A minibinder against a cell wall hydrolase from Pyruvatibacter mobilis

The surface covered by the binder is a patch of helices and adjoining loops on a cell wall hydrolase from Pyruvatibacter mobilis, with nonpolar side chains lying among charged ones. The binder has 66 residues and three helices, of which the second and third face the target. All structures and binding effects described here come from computation rather than experiment.

The target sequence, possibly one domain of the protein, is: MPTPIRHLPPPDVAGPPGHDDILFMTCVVVSLAGNGPEDSYVALAQMIRNRRDHALAHVSKGNPAHPLFGDGSWQLSCPPGHAVGVPSQLTRAHFRAMASICRVFAGEEKDLVDGATACHLHSETPSWSAQMIPTALIGDHFFCREQGSSI

The starting binder, which serves as the first lead, is: MSEPSVDELESELEELEKKAGGLDELIEDLLEILRRFRDVVEQSPILYRFIARKVRELVEEFEEEE

Predicted starting complex, target first:
């Protein structure tokens, strides 16, 4: 048996999503954006990554999970209420969203959301949005981050 | 017939891309997924089945258009 290599902990940034995470995230993104522009899919994937980065930072301080963004798993970093079961068939929009997600995680898309960790339809004014900094309007969604957040 | 490998799915999509003249967005999206996330697709039976089924449907659609 080879001797174990000394392993340095990685920085708080995680690697790309695993095999089931891509499918789950695709379904969430399509649930939110429908057959929207590619920039909507890119922005939503970037927001989900930002949410996960916050969750990982929270967990690294010894907590079991972030109350809003989960335990560092990709699925819990997705916005709640859109985690429907896997459909029997995927549409063209699903594959278009999946390709956009692939480009985000390959590092080939510019940051559209400036650290956003939340979004809402631009036609809505949720009470929580008054306490946040709007960072972008992409497709039908405003993207927002918390005041003073730099993760 | 055994299930096609990810390499075989990619080759089928490349042939369809030639027939479509590079104009079918779905073919381009599927190729991008297979090229960038090969290991993910190979390790996910569920994701593999969705992609393989869509490739088969595309092949059949191009044959019906003939």
């Amino acid at each position: 048996m080879p001797t174990p290599i000394r392993h340095l902990p990685p920085p708080d940034v995680a690697g790309p999503p695993g095999h089931d995470d891509i499918l789950f995230m695709t379904c969430v993104v399509v649930s939110l954006a429908g057959n929207g522009p590619e920039d909507s899919y890119v922005a939503l994937a970037q927001m989900i990554r930002n949410r996960r980065d916050h969750a990982l930072a929270h967990v690294s301080k010894g907590n079991p999970a972030h109350p809003l963004f989960g335990d560092g798993s990709w699925q819990l970093s997705c916005p709640p209420g859109h985690a429907v079961g896997v459909p029997s068939q995927l549409t063209r929009a699903h594959f278009r969203a999946m390709a956009s997600i692939c480009r985000v995680f390959a590092g080939e898309e510019k940051d559209l959301v400036d650290g956003a960790t939340a979004c809402h339809l631009h036609s809505e004014t949720p009470s929580w949005s008054a306490q946040m900094i709007p960072t972008a309007l992409i497709g039908d969604h405003f993207f927002c981050r918390e005041q003073g957040s730099s993760i | 017939m055994s299930e096609p490998s990810v390499d075989e799915l990619e080759s089928e999509l490349e042939e369809l891309e030639k027939k479509a003249g590079g104009l079918d967005e779905l073919i381009e999206d599927l190729l991008e997924i297979l090229r960038r996330f090969r290991d993910v697709v190979e390790q996910s039976p569920i994701l593999y089945r969705f992609i393989a089924r869509k490739v088969r449907e595309l092949v059949e659609e191009f044959e019906e258009e003939e």

The first step is p.Ile33Thr + p.Ile51Arg. Ile33, in the binder's second helix, rests against target Phe95, Met98 and Ala99, while Ile51 in the third helix grazes Phe95. The predicted effect is strongly negative, and no reliable bound arrangement emerges. Both replacements bring polar groups to a nonpolar patch, which probably makes it costlier to bury.

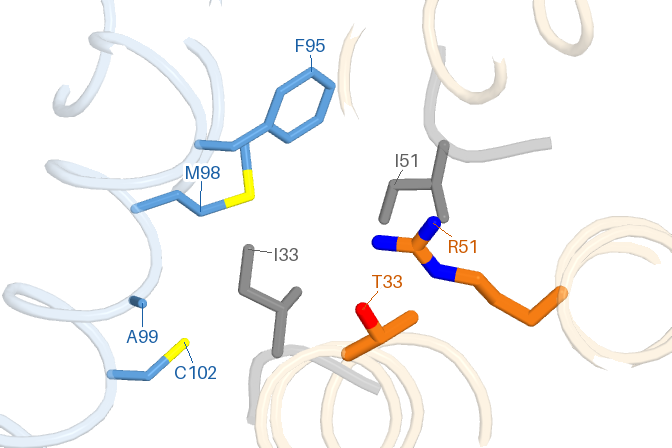
The p.Ile33Thr + p.Ile51Arg variant is laid onto the earlier design's pose near target Phe95, Met98 and Ala99, with old side chains gray, new ones orange and target residues blue. These views use one predicted model apiece and draw its polar contacts as dashes; the discussion ignores those that don't recur across predictions.

Next comes p.Glu25Ile + p.Ser44Asp. Binder Glu25 only brushes target Arg96, and Ser44, in the loop between the second and third helices, lies against target His19. The modelled interface deteriorates sharply, leaving the binder's position uncertain. An aspartate might be repelled by nearby target Asp20, though losing an acid near Arg96 could also matter.

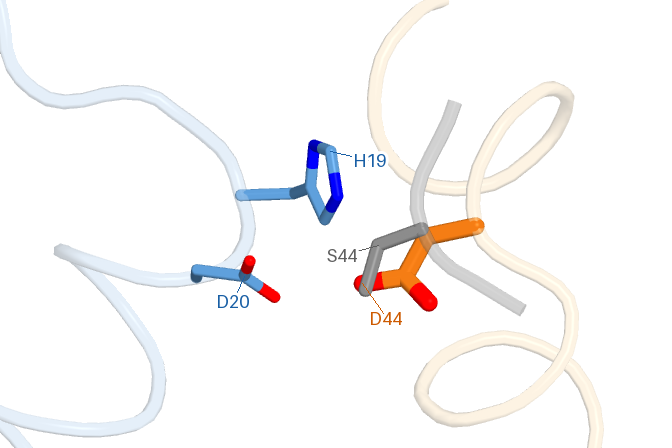
The p.Ser44Asp replacement is shown with target His19 and Asp20.

In p.Leu30Phe + p.Phe37Gln + p.Val40Ala, binder Leu30 starts against target Phe95, Phe37 against Ile22 and Cys102, and Val40 against His19. The combination is computed to be highly unfavorable, with no dependable placement. Crowding at position 30 and lost nonpolar surface at the other two are plausible causes.

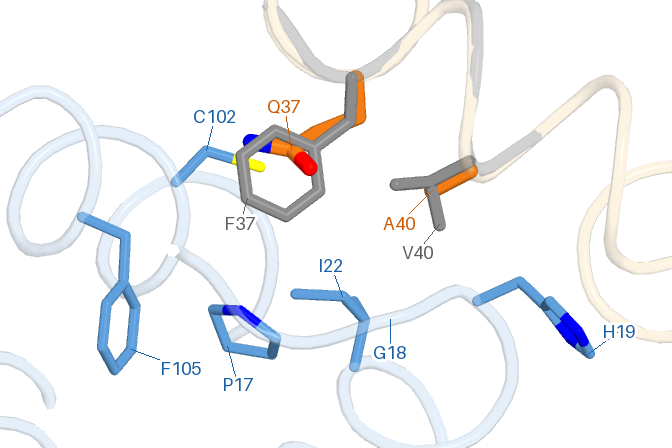
The p.Phe37Gln and p.Val40Ala replacements are laid onto the earlier design's pose near target His19, Ile22 and Cys102.

The step p.Leu26Lys + p.Ile33Leu alters two binder residues that meet target Phe95; Leu26 also touches target Arg92, and Ile33 touches Met98 and Ala99. By the model, the variant is far less likely to bind, and its docking is unresolved. Lysine would put positive charge beside the target's arginine, so the mild change at position 33 cannot be judged alone.

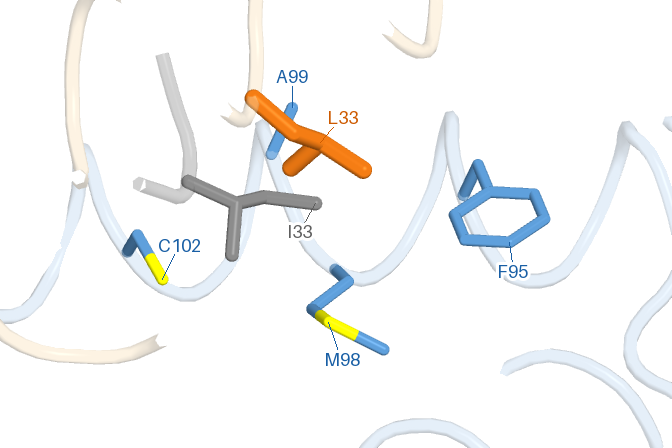
The p.Ile33Leu replacement is shown with target Phe95, Met98 and Ala99.

With p.Leu30Lys + p.Phe50Val, the binder changes its leucine on target Phe95 and a third-helix ring that spans target Leu23, Val86, Ser88, Gln89 and Leu90. The predicted effect is heavily negative, and no trustworthy complex forms. Lysine probably suits the aromatic surface poorly, and valine may be too short to cover the ring's site.

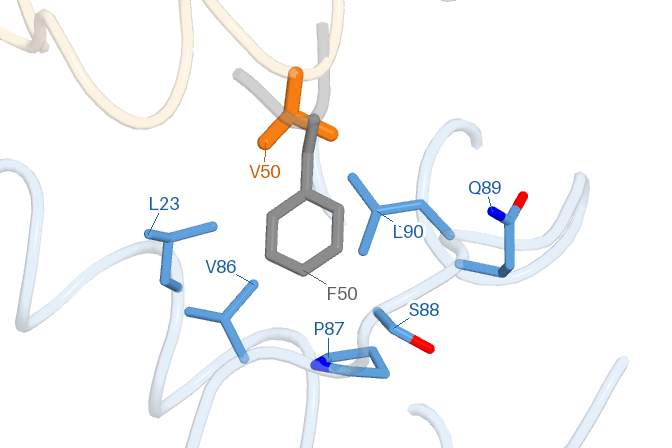
The p.Phe50Val replacement is shown with target Leu23, Val86, Ser88, Gln89 and Leu90.

The pair p.Ile33His + p.Arg53Glu replaces the isoleucine on target Phe95, Met98 and Ala99, and an arginine hydrogen-bonded to the backbone of target Ser88. The modelled interface deteriorates severely, with no settled orientation. Histidine is more polar than isoleucine, and glutamate cannot donate a hydrogen bond as arginine does; either could be responsible.

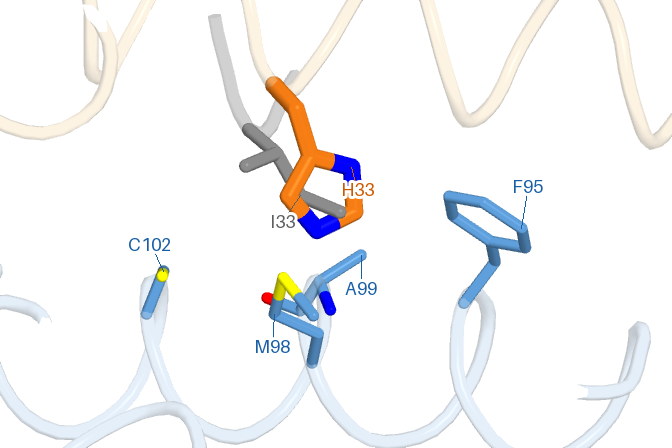
The p.Ile33His replacement is shown with target Phe95, Met98 and Ala99.

In p.Ile51Ala + p.Leu58Ile, both sites belong to the binder's third helix. Ile51 just reaches target Phe95, and Leu58 has no lasting target contact. The step is computed to be very unfavorable, and the binder cannot be placed with confidence. Such sparse contacts do not explain this, although the binder's own helix packing may be disturbed.

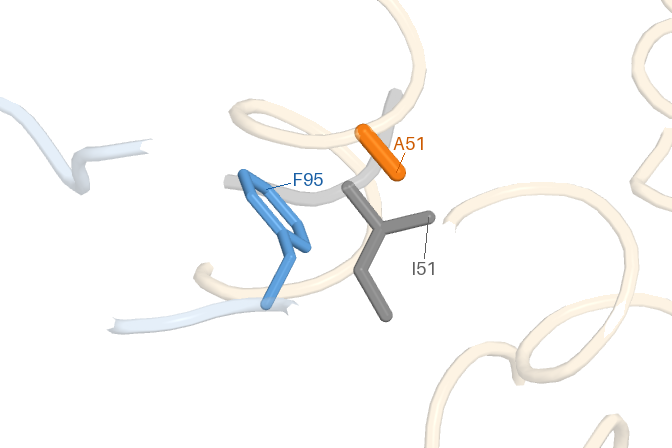
The p.Ile51Ala replacement is shown with target Phe95.

The step p.Asp29Trp + p.Leu30Ala changes neighbors in the second helix. Binder Asp29 lies on target Arg96 and Ala99, near the like charge of Glu38, and Leu30 lies on Phe95. The model makes binding much less likely and offers no reliable arrangement. A bulky ring in place of an acid may fit badly, while alanine would leave Phe95 less covered.

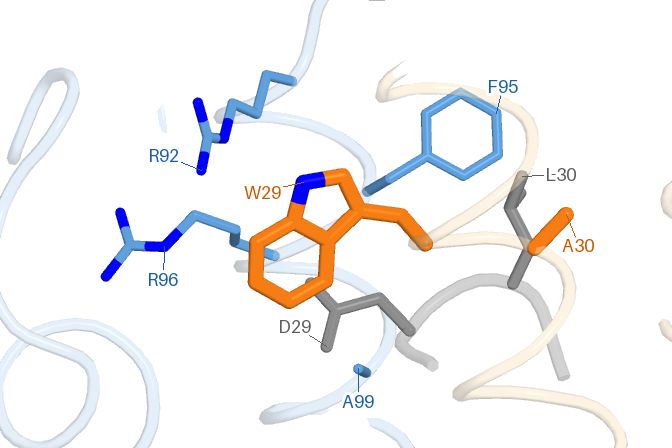
The p.Asp29Trp and p.Leu30Ala replacements are shown with target Arg92, Phe95, Arg96 and Ala99.

In p.Leu26Gln + p.Leu30Phe + p.Phe37Asp, the outgoing leucines both touch target Phe95, Leu26 also meets target Arg92, and the phenylalanine covers target Ile22 and Cys102. The predicted effect is again strongly negative, with the docking undefined. Polar groups on nonpolar surface are a likely cause. Larger, smaller and charged residues have now all fared badly at binder position 30, though never alone.

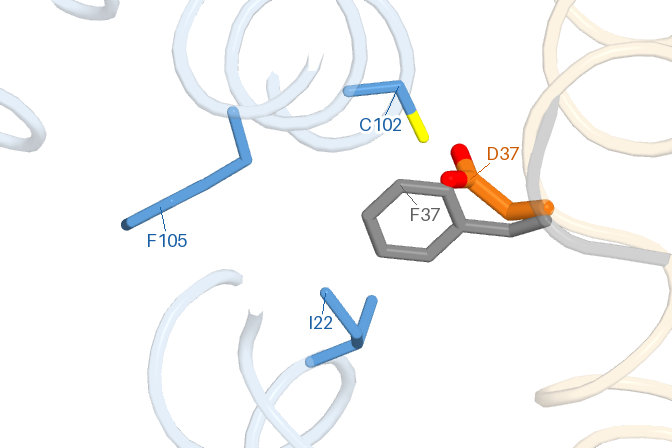
The p.Phe37Asp replacement is laid onto the earlier design's pose near target Ile22, Cys102 and Phe105.

The next step is p.Arg36His + p.Val40Met + p.Lys54Arg. Binder Arg36 lies on target Cys102 and forms a salt bridge with Glu108, Val40 touches target His19, and Lys54 touches target Phe95. The modelled interface improves, and this variant becomes the current lead. His36 keeps both partners, now hydrogen-bonding to Glu108. Met40 reaches target Gly18 and Ile22 as well as His19, and Arg54 adds a hydrogen bond to the backbone of target Leu90. The longer reach of these two may help, but no replacement can be credited alone.

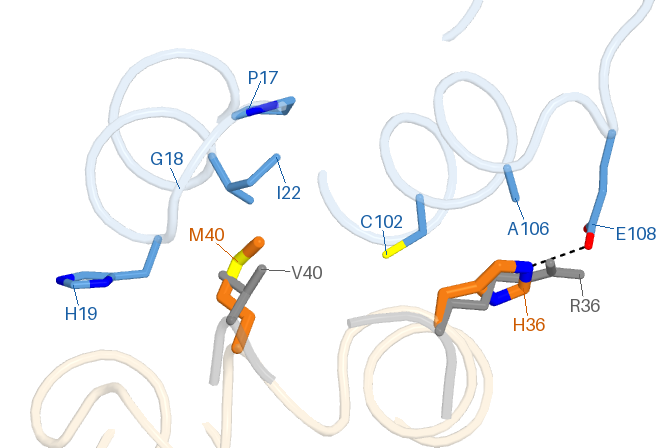
The p.Arg36His and p.Val40Met replacements are shown with target Gly18, His19, Ile22, Cys102 and Glu108.

On that lead, p.Glu32Ala + p.His36Lys + p.Arg53Ala replaces three polar residues. Binder Glu32 touches target Ala99 and pairs with Arg103, His36 meets target Cys102 and Glu108, and Arg53 lies on target Gln89. The step is computed to be strongly unfavorable, and no credible complex remains. The alanines give up a salt bridge and a loop contact, which probably outweighs any relief of repulsion between binder Glu32 and target Glu108.

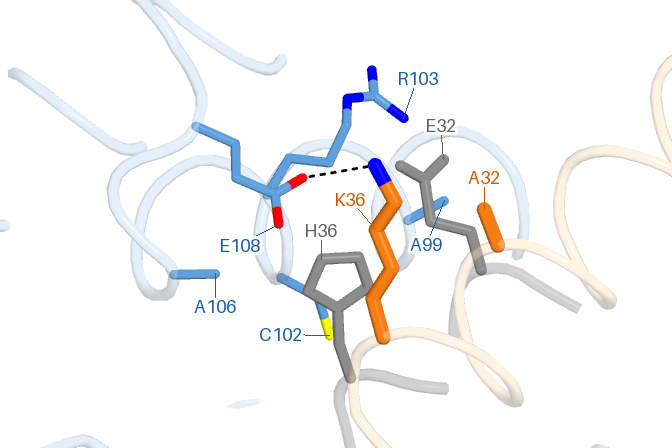
The p.His36Lys and p.Glu32Ala replacements are shown with target Cys102, Arg103 and Glu108.

The pair p.Met1Ser + p.Glu17Asn alters the binder's amino terminus and first helix, where neither residue has a steady target contact. The predicted effect is positive, and both replacements enter the current lead. The new residues make no steady contact either, so the interface does not explain the gain.

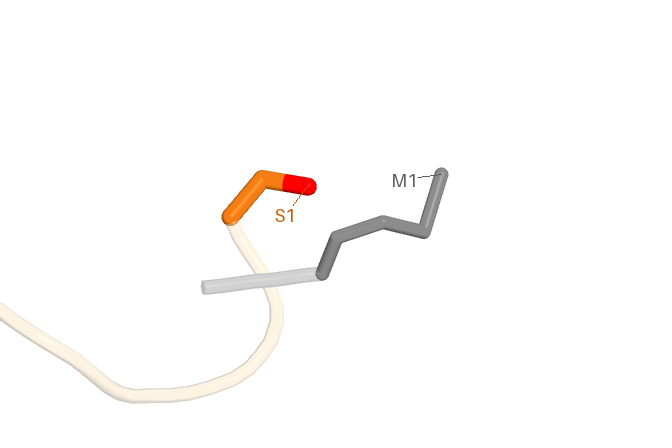
The p.Met1Ser replacement is shown, with no target residue close enough to draw.

In p.Phe37Lys + p.Arg54Lys, binder Phe37 starts on target Ile22 and Cys102, and Arg54 on target Phe95. The variant is less likely to bind, by the model, and is set aside. Lys54 still meets Phe95, while Lys37 keeps Cys102 but loses Ile22. As with glutamine and aspartate, a polar group may be unwelcome at position 37.

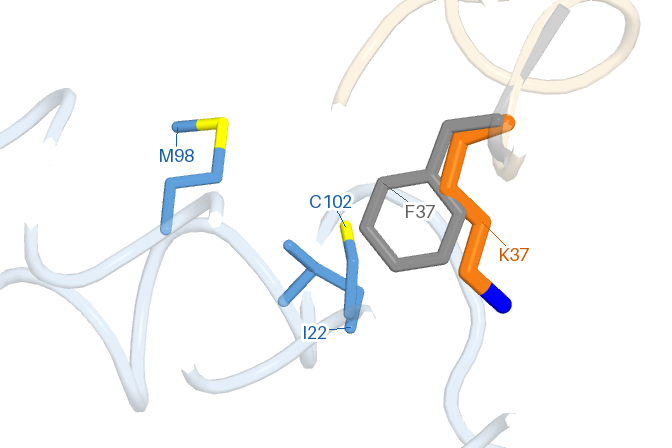
The p.Phe37Lys replacement is shown with target Ile22, Met98 and Cys102.

The step p.Phe37Val + p.Glu42Gly + p.Gln43Tyr changes the same ring on target Ile22 and Cys102, plus two binder loop residues without steady target contacts. It is computed to be favorable and gives a new current lead. Val37 touches target His19 and hydrogen-bonds to it through the backbone, Gly42 bonds to it backbone to backbone, and Tyr43 grazes it. Binder Ser44 gains hydrogen bonds to target His19 and Asp20, while Met40 loses target Gly18. A smaller nonpolar residue and a flexible glycine may together let the loop close around His19.

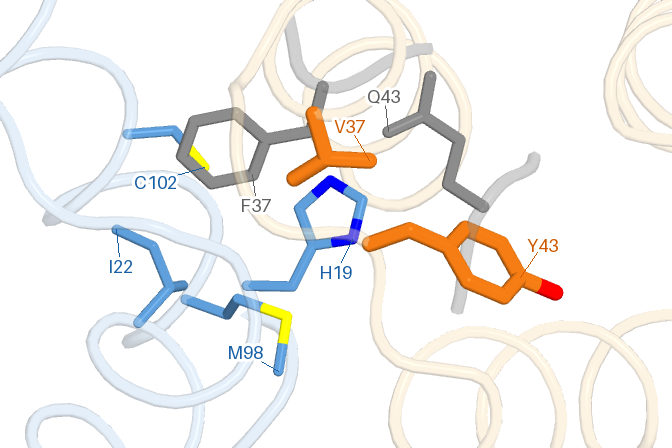
The p.Phe37Val and p.Gln43Tyr replacements are shown with target His19, Ile22 and Cys102.

Next is p.Asp39Glu + p.Phe50Met. Binder Asp39 has no steady partner, whereas Phe50 spans target Leu23, Val86, Ser88, Gln89 and Leu90. The predicted effect is about neutral, and the current lead stands. Glu39 remains free, and Met50 keeps Leu23, Val86 and Leu90 as salt bridges to target Arg92 rearrange. Methionine apparently preserves the nonpolar coverage that matters here.

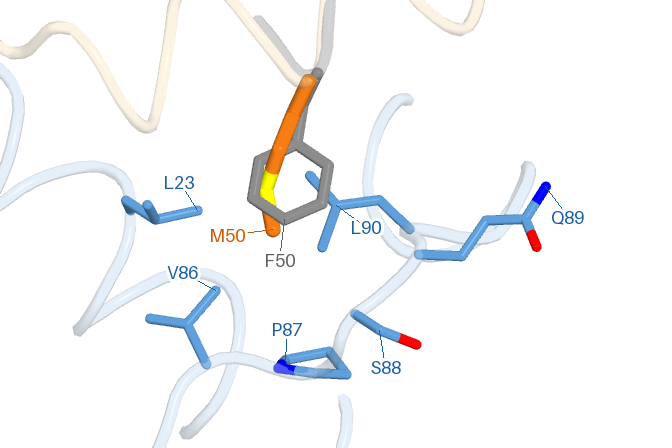
The p.Phe50Met replacement is shown with target Leu23, Val86, Ser88, Gln89 and Leu90.

In p.Val37Leu + p.Val41Pro, binder Val37 starts against target His19, and Val41 only skims target Gly18 and His19. The modelled interface improves, and the pair joins the current lead. Leu37 retains the His19 contacts. Pro41 lies on target Pro16, Pro17 and Gly18 and takes up a backbone-to-backbone hydrogen bond with His19, which binder Gly42 relinquishes. Farther off, binder Glu25 and Asp29 gain salt bridges to target Arg96. Proline may stiffen the loop in a complementary shape, though its share cannot be separated from leucine's.

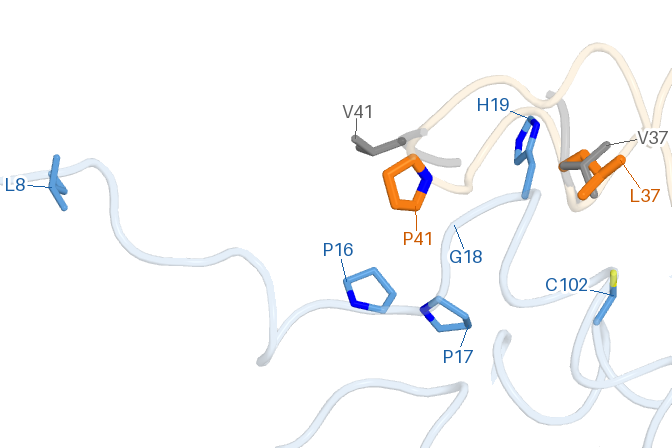
The p.Val41Pro and p.Val37Leu replacements are shown with target Pro16, Pro17, Gly18 and His19.

The step p.Val6Leu + p.Ile46Arg + p.Phe62Tyr involves one contacting binder residue, Ile46, which opens the third helix and rests on target Leu23. By the model, binding is about as likely as before, so the lead is retained. Arg46 touches target Leu23 and Val86, the other two stay out of contact, and the salt bridges to target Arg96 disappear. Arginine's hydrocarbon stem may stand in for isoleucine.

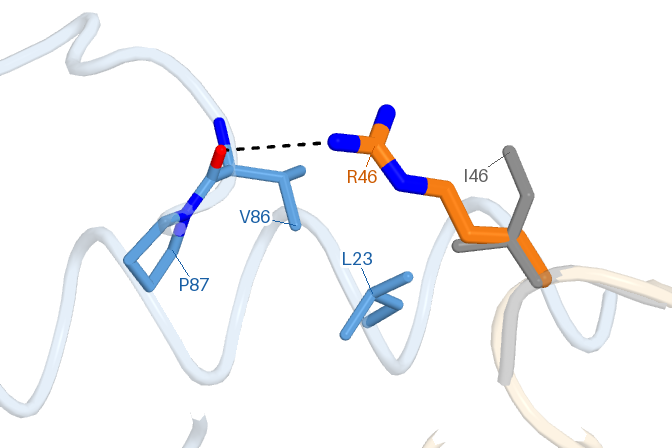
The p.Ile46Arg replacement is shown with target Leu23, Val86 and Pro87.

With p.Arg38Lys + p.Ile46Arg + p.Phe50Met, binder Arg38 has no steady partner, Ile46 touches target Leu23, and Phe50 now covers target Val86, Ser88, Gln89 and Leu90. The step is computed to be roughly neutral and is not adopted. Lys38 stays free, Arg46 shifts to Val86, and Met50 meets Leu23, Val86 and Leu90. New backbone bonds to target His19 may offset losses such as binder Arg53's bond to target Ser88.

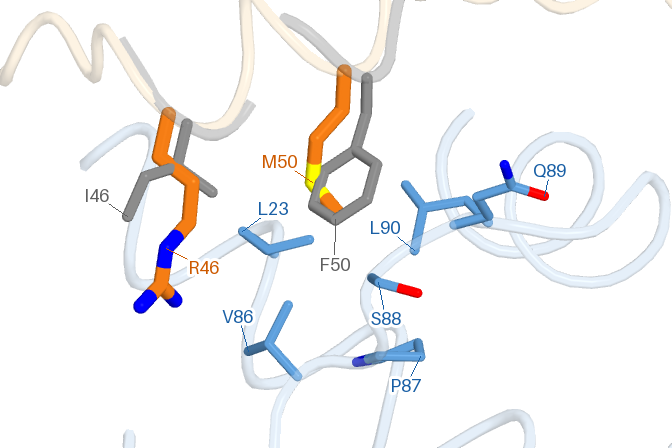
The p.Phe50Met and p.Ile46Arg replacements are shown with target Leu23, Val86 and Leu90.

The pair p.Ile46Arg + p.Phe50Met changes only the residues on target Leu23 and the loop from Val86 to Leu90. The modelled interface is essentially as good as before, and the lead stays. Arg46 touches Val86 and hydrogen-bonds to its backbone, while Met50 again covers Leu23, Val86 and Leu90. This region seems to accept different long side chains, and the likeness to the preceding step suggests that binder position 38 is indifferent between arginine and lysine.

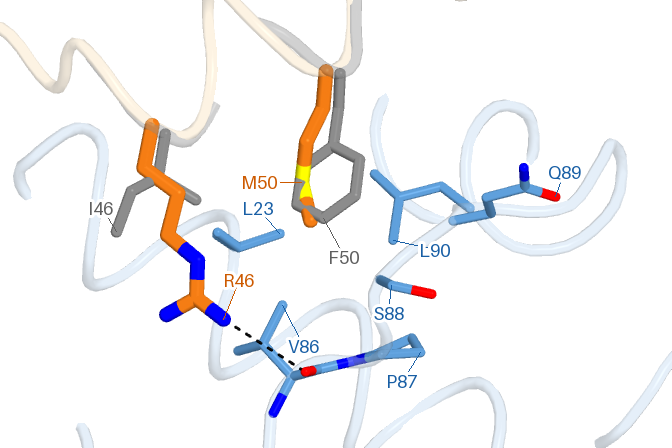
The p.Ile46Arg and p.Phe50Met replacements are shown with target Leu23, Val86, Ser88 and Leu90.

The best design overall is the lead formed by p.Val37Leu + p.Val41Pro. Relative to the start, it carries p.Met1Ser + p.Glu17Asn + p.Arg36His + p.Phe37Leu + p.Val40Met + p.Val41Pro + p.Glu42Gly + p.Gln43Tyr + p.Lys54Arg. Its interface is confidently modelled, and it is predicted to be far more likely to bind.

Its sequence is: SSEPSVDELESELEELNKKAGGLDELIEDLLEILRHLRDMPGYSPILYRFIARRVRELVEEFEEEE

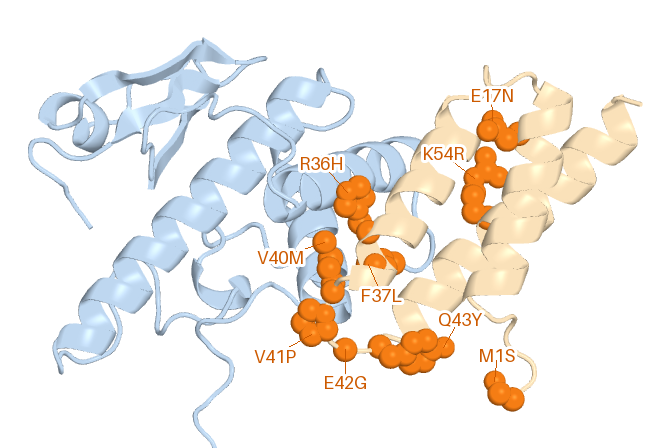
The whole final complex is shown with the target pale blue, the binder pale orange and side chains that differ from the start as orange spheres.

The predictions favor a nonpolar center of binder Leu26, Leu30 and Ile33 over target Phe95, with Ile33 and Leu47 covering target Met98. Around it they favor acids at binder positions 25, 29 and 32 facing target Arg96 and Arg103, a hydrogen-bond donor at 36 facing target Glu108, and arginines at 53 and 54. Near target His19, the preferred designs have valine or leucine at 37, followed by a loop with Met40, Pro41, Gly42 and Ser44 that offers backbone hydrogen bonds. Position 50 accepts phenylalanine or methionine, and 46 accepts isoleucine or arginine.

The predictions disfavor polar residues in the nonpolar center or at 37, a resized residue at 30, a short one at 50, an acid at 44, and removal of Glu32, Ile51 or Arg53. Each of these warnings rests on replacements made in combination, so the blame at any single position remains an inference.